# Minibinder variants against a Deinococcus Holliday junction resolvase

A tryptophan in a strand of the Deinococcus Holliday junction resolvase offers a binder both a broad ring to lie against and a backbone open to hydrogen bonding. The 86-residue helical minibinder described here lays its third helix across this residue. All structures and effects below come from a structural model, so they are plausible predictions that no measurement has verified.

Target sequence: MSLPSKKKPVNSRNKGASAERELANVLTSLGFEASRGQQKKGRADSPDVICEALSGFHIEAKFYKACKMHSPATLAEWDAQAIRDAAGLRVPLVVHRWNGQRVWWVRVLLPGRRPVWLTLTDFLADLDVWRGA

Starting binder: SDEEEAEELLQKLKELRSELRKYVKLFETGLGDQAVLEEAKKVVKKMTKIAEAAEKIEDAKEKKAKIDEIIPEALSALSRMERQLN

Backbone model:
């Protein structure tokens, strides 16, 4: 085999474009018009999900085979990615779903505070709270 | 094995329940938001029922799926309580 370098376990892979498309569809069905971000090139700063009502947030969509909310190493990786991509300009969100259930869970990452988990519906119901946090 | 993974997950559920119960006791002394306390108490009851049901499930994949029904709510309740103390 070639030199081992950055081989990742298959079970930890995000479902990528499928995750973004599904989340955008769910947001739209809840009255929050959304679409998948443009993925025309390898632009690292392209938003995963475009949603005007959520423009103050950066959404990092994570659709896995299993629930990762109890996986500290995975959450550390996701948090770092979401914080990096929010670029200090938006509130980073990790938005997670897995096979066998349809609820999206939102992890809100506020500077200086412990992360908090909410269902997407609960997060959207108190959006002004998270925007002003 | 699947059986070992299911047993580990069940043990993790019981540990998370123990942690959540500690916060519930603390909030019952008057600390924190009472709505958060009431939700956490409901979650503890659900965790107990799910742990009992999971112990009766022989198929390891079904057992893991059953436990996974409550893990998100439990982590959410814990995170809400922790946020109010910090």

That tryptophan is the target's Trp117, and binder Ser76 and Ser79 hydrogen-bond to its backbone. Each step changes the template, meaning the best design so far, and is compared with it.

## 1. p.Arg83Phe

Binder Arg83, late in helix 3, rests on target Val116 and Trp130. Its backbone hydrogen-bonds to target Arg113, whose positive charge lies close to its own. Phenylalanine here is predicted to improve binding greatly, and the variant becomes the template.

Phe83 keeps those contacts and adds packing against target Leu110 and Arg113, while binder Glu73 loses touch with target Trp105. The gain probably comes from filling a hydrophobic patch and removing charge repulsion.

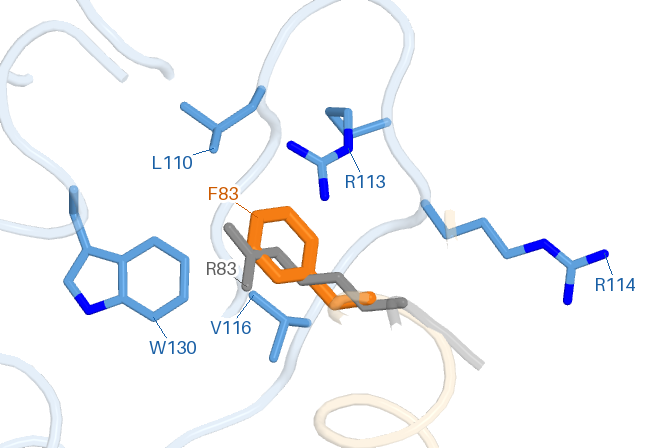
The p.Arg83Phe change, with the old side chain gray, the new one orange, and target Leu110, Arg113, Val116 and Trp130 blue. These views use one predicted model apiece and draw its polar contacts as dashes; the text counts only contacts that most of the models share.

## 2. p.Pro72Phe

Phenylalanine replaces binder Pro72, which nestles against target Met69, Trp98 and Trp105 from helix 3. The variant ranks far worse and is set aside. The model cannot place it reliably, perhaps because the larger ring does not fit where compact proline sits.

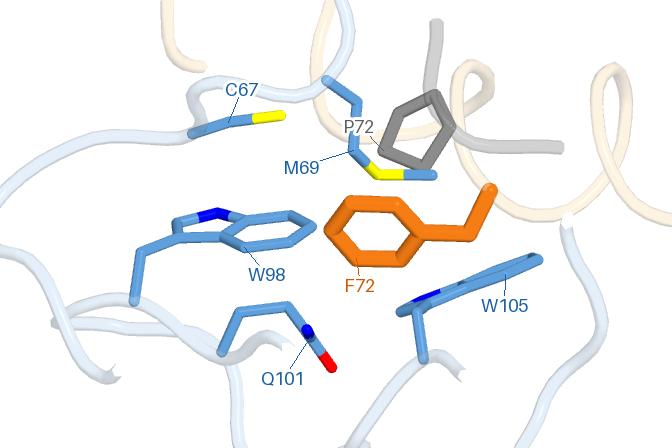
The p.Pro72Phe change beside target Met69, Trp98 and Trp105.

## 3. p.Glu52Ala

Binder Glu52, in helix 2, has no lasting contact with the target. With alanine there, the design ranks about the same, and the template stays. Ala52 makes no steady contact either, which likely explains the indifference.

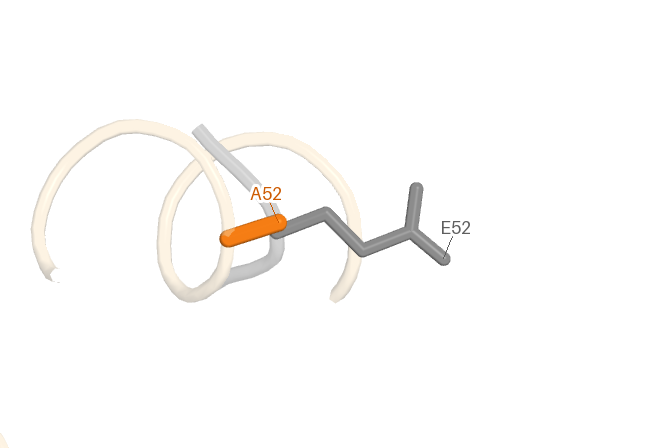
The p.Glu52Ala change, with no target residue near enough to draw.

## 4. p.Glu52Ala + p.Ile71Phe

The same alanine is paired with phenylalanine in place of binder Ile71 in helix 3. Neither original residue steadily touches the target. The pair ranks better, and both changes enter the template.

Phe71 lies against target His70, which also gains packing from binder Leu9, a hydrogen bond from Asp68 and another, to its backbone, from Lys12. Binder Leu75, Arg80 and Asn86 give up contacts with target His70, Val116 and Arg113, respectively. Since p.Glu52Ala alone is neutral, the benefit probably comes from Phe71 helping to enclose the histidine.

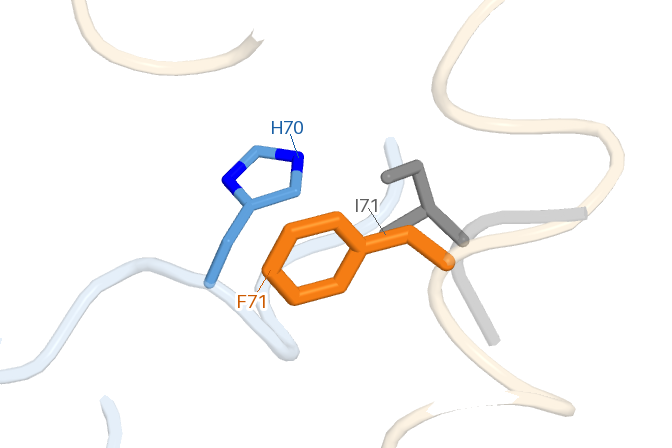
The p.Ile71Phe change next to target His70.

## 5. p.Asp68Asn + p.Asn86Gly

Binder Asp68, in helix 3, hydrogen-bonds to target His70, while the terminal Asn86 only grazes target Arg113. Changing them to asparagine and glycine is predicted to impair binding, so neither is kept.

Asn68 merely brushes His70, Gly86 has no stable contact, and binder Lys12 loses its bond to the His70 backbone. A looser hold on the histidine is a plausible cause, though the two changes cannot be separated.

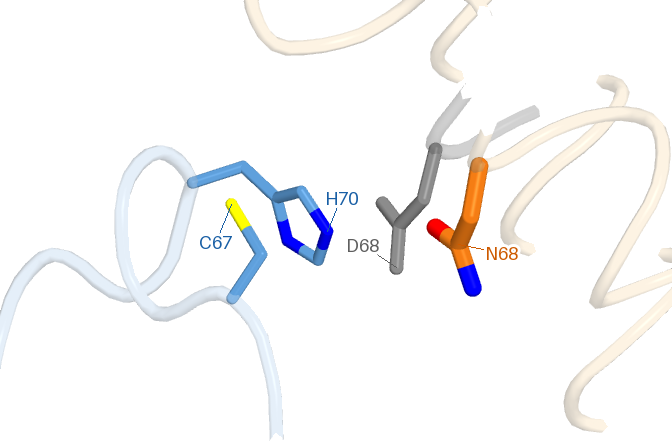
The p.Asp68Asn change with target Cys67 and His70.

## 6. p.Asp68Leu + p.Glu82Leu

Leucines replace two acidic residues of binder helix 3: Asp68, bonded to target His70, and Glu82, salt-bridged to target Arg114. This design ranks worse than the template.

Each leucine packs against the same partner as before, but binder Leu9 leaves His70, and some packing on target Trp105 and Trp117 disappears. Nonpolar contact seems a poor substitute at one or both positions.

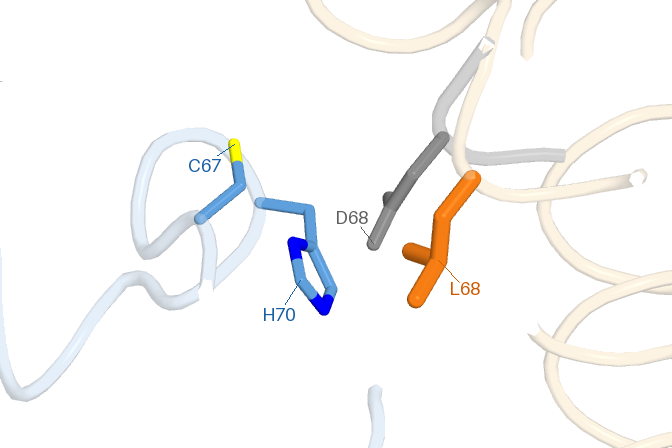
The p.Asp68Leu change near target Cys67 and His70.

## 7. p.Asp68Tyr + p.Phe83Leu

Binder Asp68, the partner of target His70, becomes tyrosine. Phe83, which in this template touches target Leu110, Arg113, Val116, Val129 and Trp130, becomes leucine. Together they are predicted to impair binding severely.

No dependable pose emerges. Tyrosine may crowd the histidine, or leucine may underfill the hydrophobic patch, but neither can be singled out.

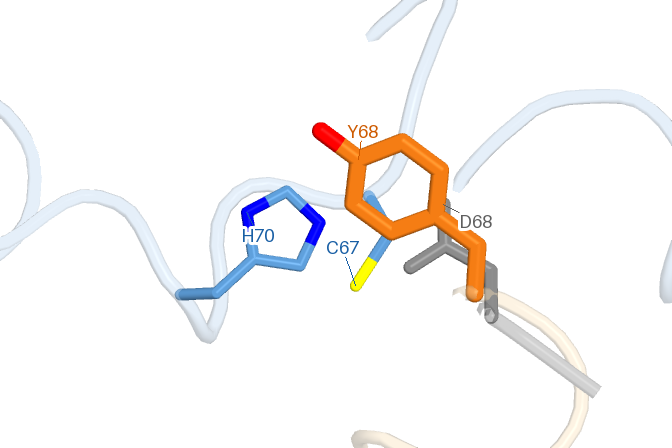
The p.Asp68Tyr change laid onto the earlier design's pose, with target Cys67 and His70.

## 8. p.Phe83Glu

Glutamate takes the place of binder Phe83 on the patch around target Val116 and Trp130. The result ranks worse, and phenylalanine stays.

Glu83 forms a salt bridge with target Arg113 and still touches Val116, but no longer reaches Leu110, Val129 or Trp130. Binder Asp68 also loses its bond to target His70. A complementary charge appears to be worth less here than broad aromatic packing.

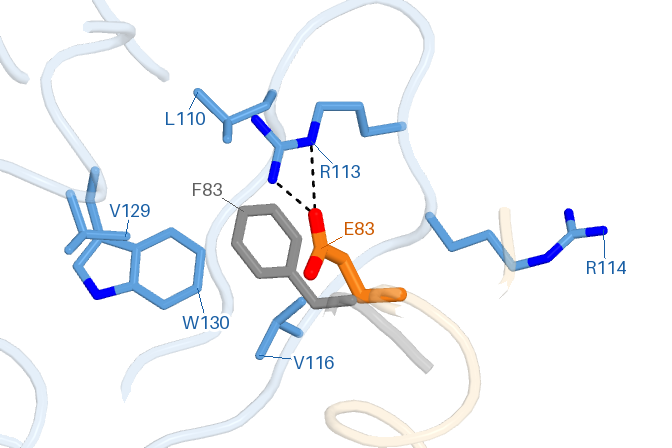
The p.Phe83Glu change among target Leu110, Arg113, Val116, Val129 and Trp130.

## 9. p.Leu9Thr + p.Asp68Phe

Both binder residues meet target His70, Leu9 by packing from helix 1 and Asp68 by a hydrogen bond. With threonine and phenylalanine in their places, the design ranks far worse.

Phe68 leans on His70, but Thr9 makes no steady contact, and binder Lys12 loses its bond to the histidine's backbone. The pair probably disrupts the arrangement around His70, although this step alone cannot apportion the damage.

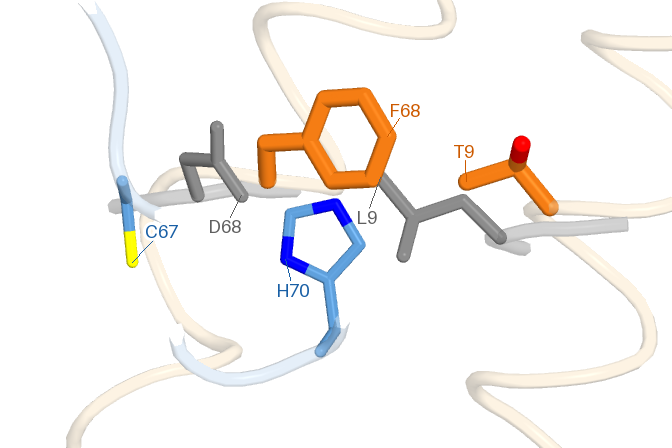
The p.Leu9Thr + p.Asp68Phe changes with target Cys67 and His70.

## 10. p.Leu75Phe

Binder Leu75, midway along helix 3, sits against target Met69 and Trp117. Enlarging it to phenylalanine is predicted to impair binding greatly.

The ring keeps Met69 but touches target His70 instead of Trp117. Binder Asp68 loses its bond to His70, and Phe83 its contact with target Val129. Losses so far apart suggest that the extra bulk shifts how the helix sits.

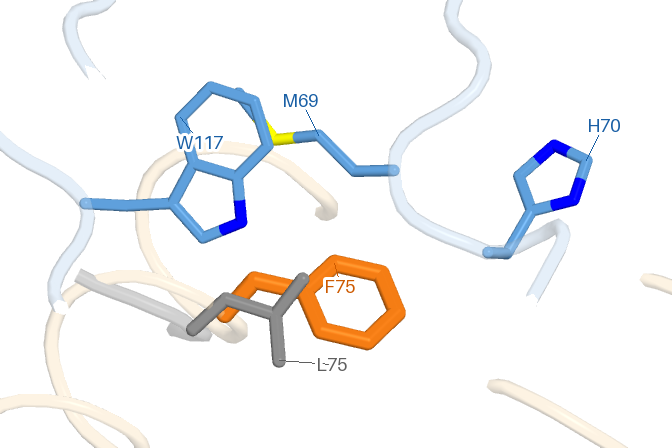
The p.Leu75Phe change beside target Met69, His70 and Trp117.

## 11. p.Ser79Phe

Binder Ser79, in helix 3, touches target Val116 and hydrogen-bonds to the Trp117 backbone. The phenylalanine variant ranks far worse, and its placement on the target is uncertain. Phenylalanine has no hydroxyl for that bond and is probably too large for such a close approach to the strand.

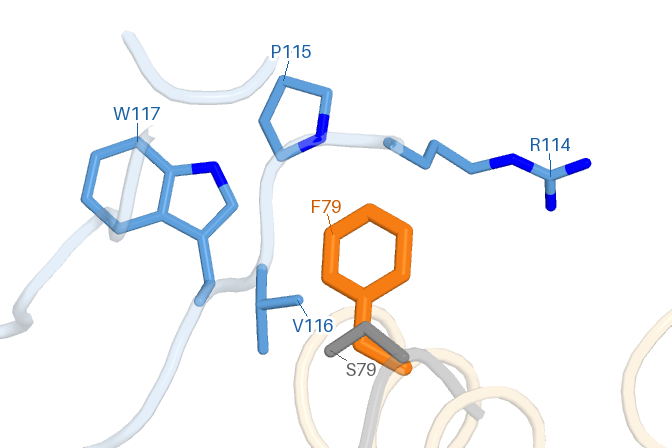
The p.Ser79Phe change with target Arg114, Pro115, Val116 and Trp117.

## 12. p.Arg80Asp

Aspartate replaces binder Arg80, which reaches from helix 3 to lie along target Leu118 and form a salt bridge with Asp122. Predicted binding is strongly impaired, and the model settles on no trustworthy complex. The likely reason is that a short acidic side chain both forfeits the packing and repels Asp122.

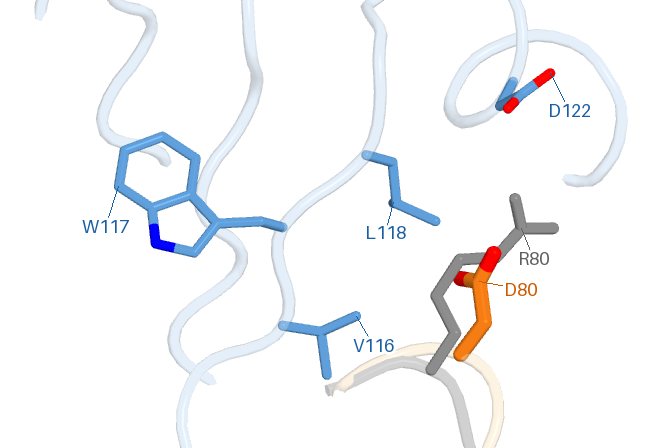
The p.Arg80Asp change laid onto the earlier design's pose, with target Leu118 and Asp122.

## 13. p.Leu9Thr

Binder Leu9, which packs against target His70, now changes to threonine on its own. This ranks worse than the template.

Thr9 has no lasting target contact, and binder Lys12 and Asp68 both lose their hydrogen bonds to His70, so leucine may help position the histidine. The drop is smaller than in step 9, suggesting that p.Asp68Phe adds harm of its own there.

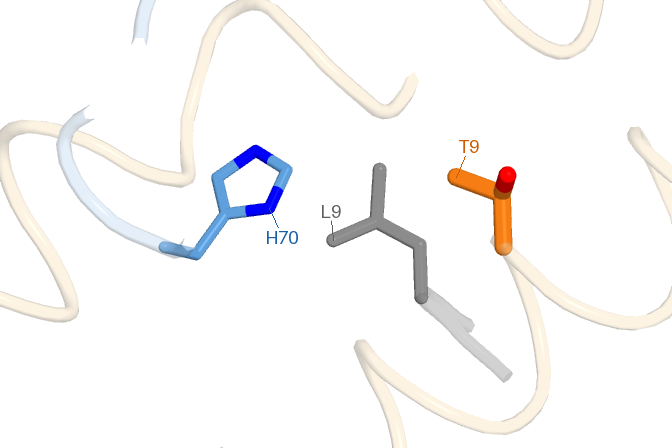
The p.Leu9Thr change near target His70.

## 14. p.Pro72Phe

The change from step 2 returns on the current template, where binder Pro72 still meets target Met69, Trp98 and Trp105. Again the design ranks far worse and cannot be placed with confidence. The repeat points to a local lack of room that the intervening changes do not relieve.

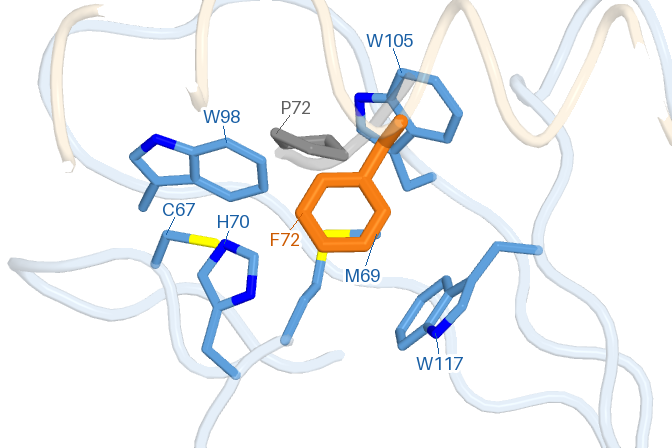
The p.Pro72Phe change among target Met69, His70, Trp98, Trp105 and Trp117.

## 15. p.Glu82Ala

Alanine replaces binder Glu82, the salt-bridge partner of target Arg114. Predicted binding is essentially unchanged, and the template keeps glutamate.

Ala82 still touches Arg114, though binder Phe83 slips off target Val129. The salt bridge seems dispensable, which hints, without proof, that p.Asp68Leu is the costlier change in step 6.

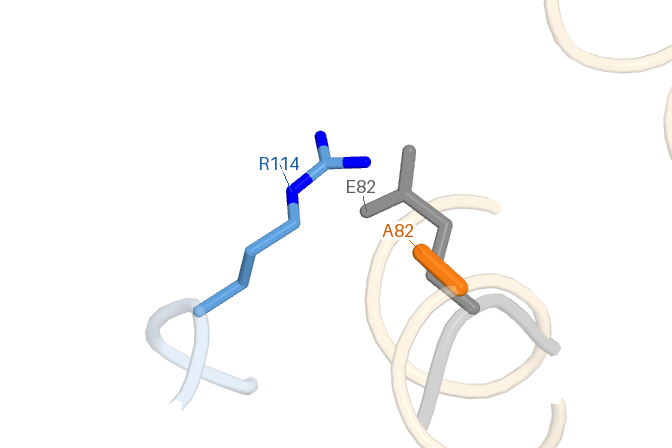
The p.Glu82Ala change next to target Arg114.

## 16. p.Leu75Ile + p.Ser76Met

In helix 3, binder Leu75 contacts target Met69 and Trp117, while Ser76 touches Trp105 and Trp117 and bonds to the latter's backbone. Substituting isoleucine and methionine is predicted to impair binding.

Ile75 trades Trp117 for target His70, and Met76 reaches target Leu118 but lacks the backbone bond. The hydrogen bonds from binder Lys12 and Asp68 to His70 also vanish. Added packing apparently fails to repay these losses, and either change could be responsible.

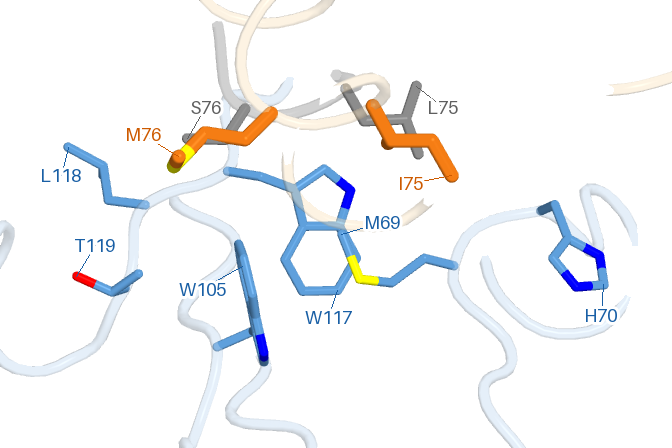
The p.Leu75Ile + p.Ser76Met changes with target Met69, His70, Trp105, Trp117 and Leu118.

## 17. p.Glu73Tyr

Binder Glu73, in helix 3, rests against target Trp105 in the current template. Tyrosine here ranks better, and this variant becomes the template.

Tyr73 has the same partner, while binder Ser76 ceases to touch it. The contacts alone do not explain the gain, but an aromatic ring may suit the tryptophan surface better than a carboxylate does.

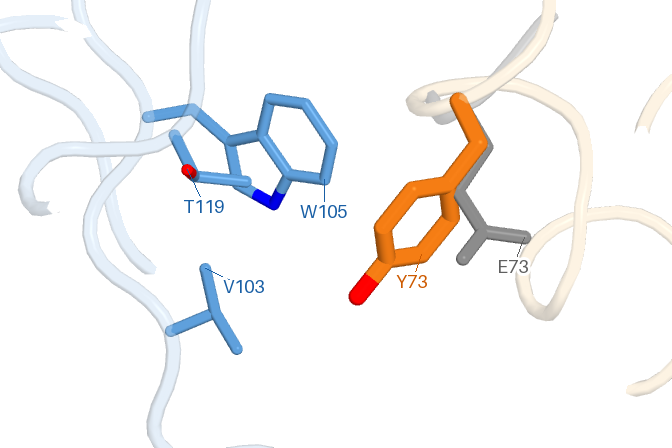
The p.Glu73Tyr change beside target Val103, Trp105 and Thr119.

## 18. p.Pro72Trp

Tryptophan replaces binder Pro72 against target Met69, Trp98 and Trp105. The change is predicted to impair binding greatly, so proline stays.

Trp72 keeps Met69 and Trp105 but exchanges Trp98 for target His70, which loses its contacts with binder Leu9 and Lys12. Binder Tyr73 and Ser76 pick up contacts around target Thr119. A large ring seems to displace the helix, consistent with both phenylalanine results.

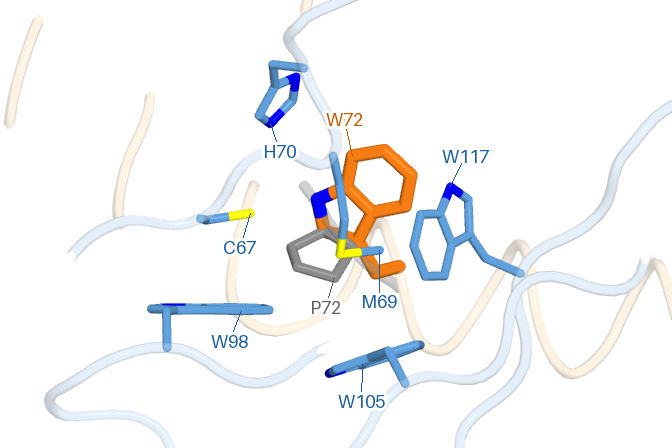
The p.Pro72Trp change among target Met69, His70, Trp98 and Trp105.

## The resulting design

The best design is the template from step 17, p.Glu52Ala + p.Ile71Phe + p.Glu73Tyr + p.Arg83Phe. It ranks far better than the start, and its interface is modelled with confidence. Ala52 is probably just a passenger.

Final binder: SDEEEAEELLQKLKELRSELRKYVKLFETGLGDQAVLEEAKKVVKKMTKIAAAAEKIEDAKEKKAKIDEIFPYALSALSRMEFQLN

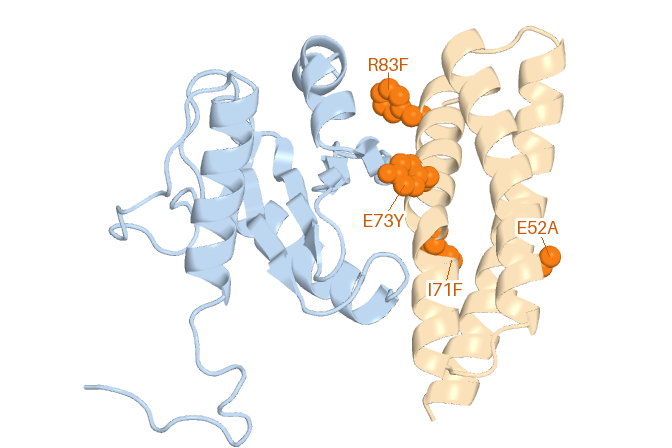
The whole final complex, with the target pale blue, the binder pale orange and side chains that differ from the start as orange spheres.

## What this target wants from a binder

The predictions favor a helix with aromatic side chains at three places: Phe83 on the hydrophobic patch around target Val116 and Trp130, Phe71 against His70, and Tyr73 against Trp105. Target His70 is best served when binder Leu9 also packs against it and Lys12 and Asp68 supply hydrogen bonds.

Where the helix runs closest to the target, the predictions favor modest size: Pro72 against target Met69, Trp98 and Trp105, Leu75 against Met69 and Trp117, and Ser76 and Ser79 bonding to the Trp117 backbone. Binder position 80 favors a long, positive side chain facing target Asp122, whereas positions 52 and 82 tolerate alanine.

They disfavor large rings at binder positions 72, 75 and 79, an acid at 80, either charge at 83, and threonine at 9. Replacing Asp68 also looks unfavorable, although that evidence comes only from paired changes.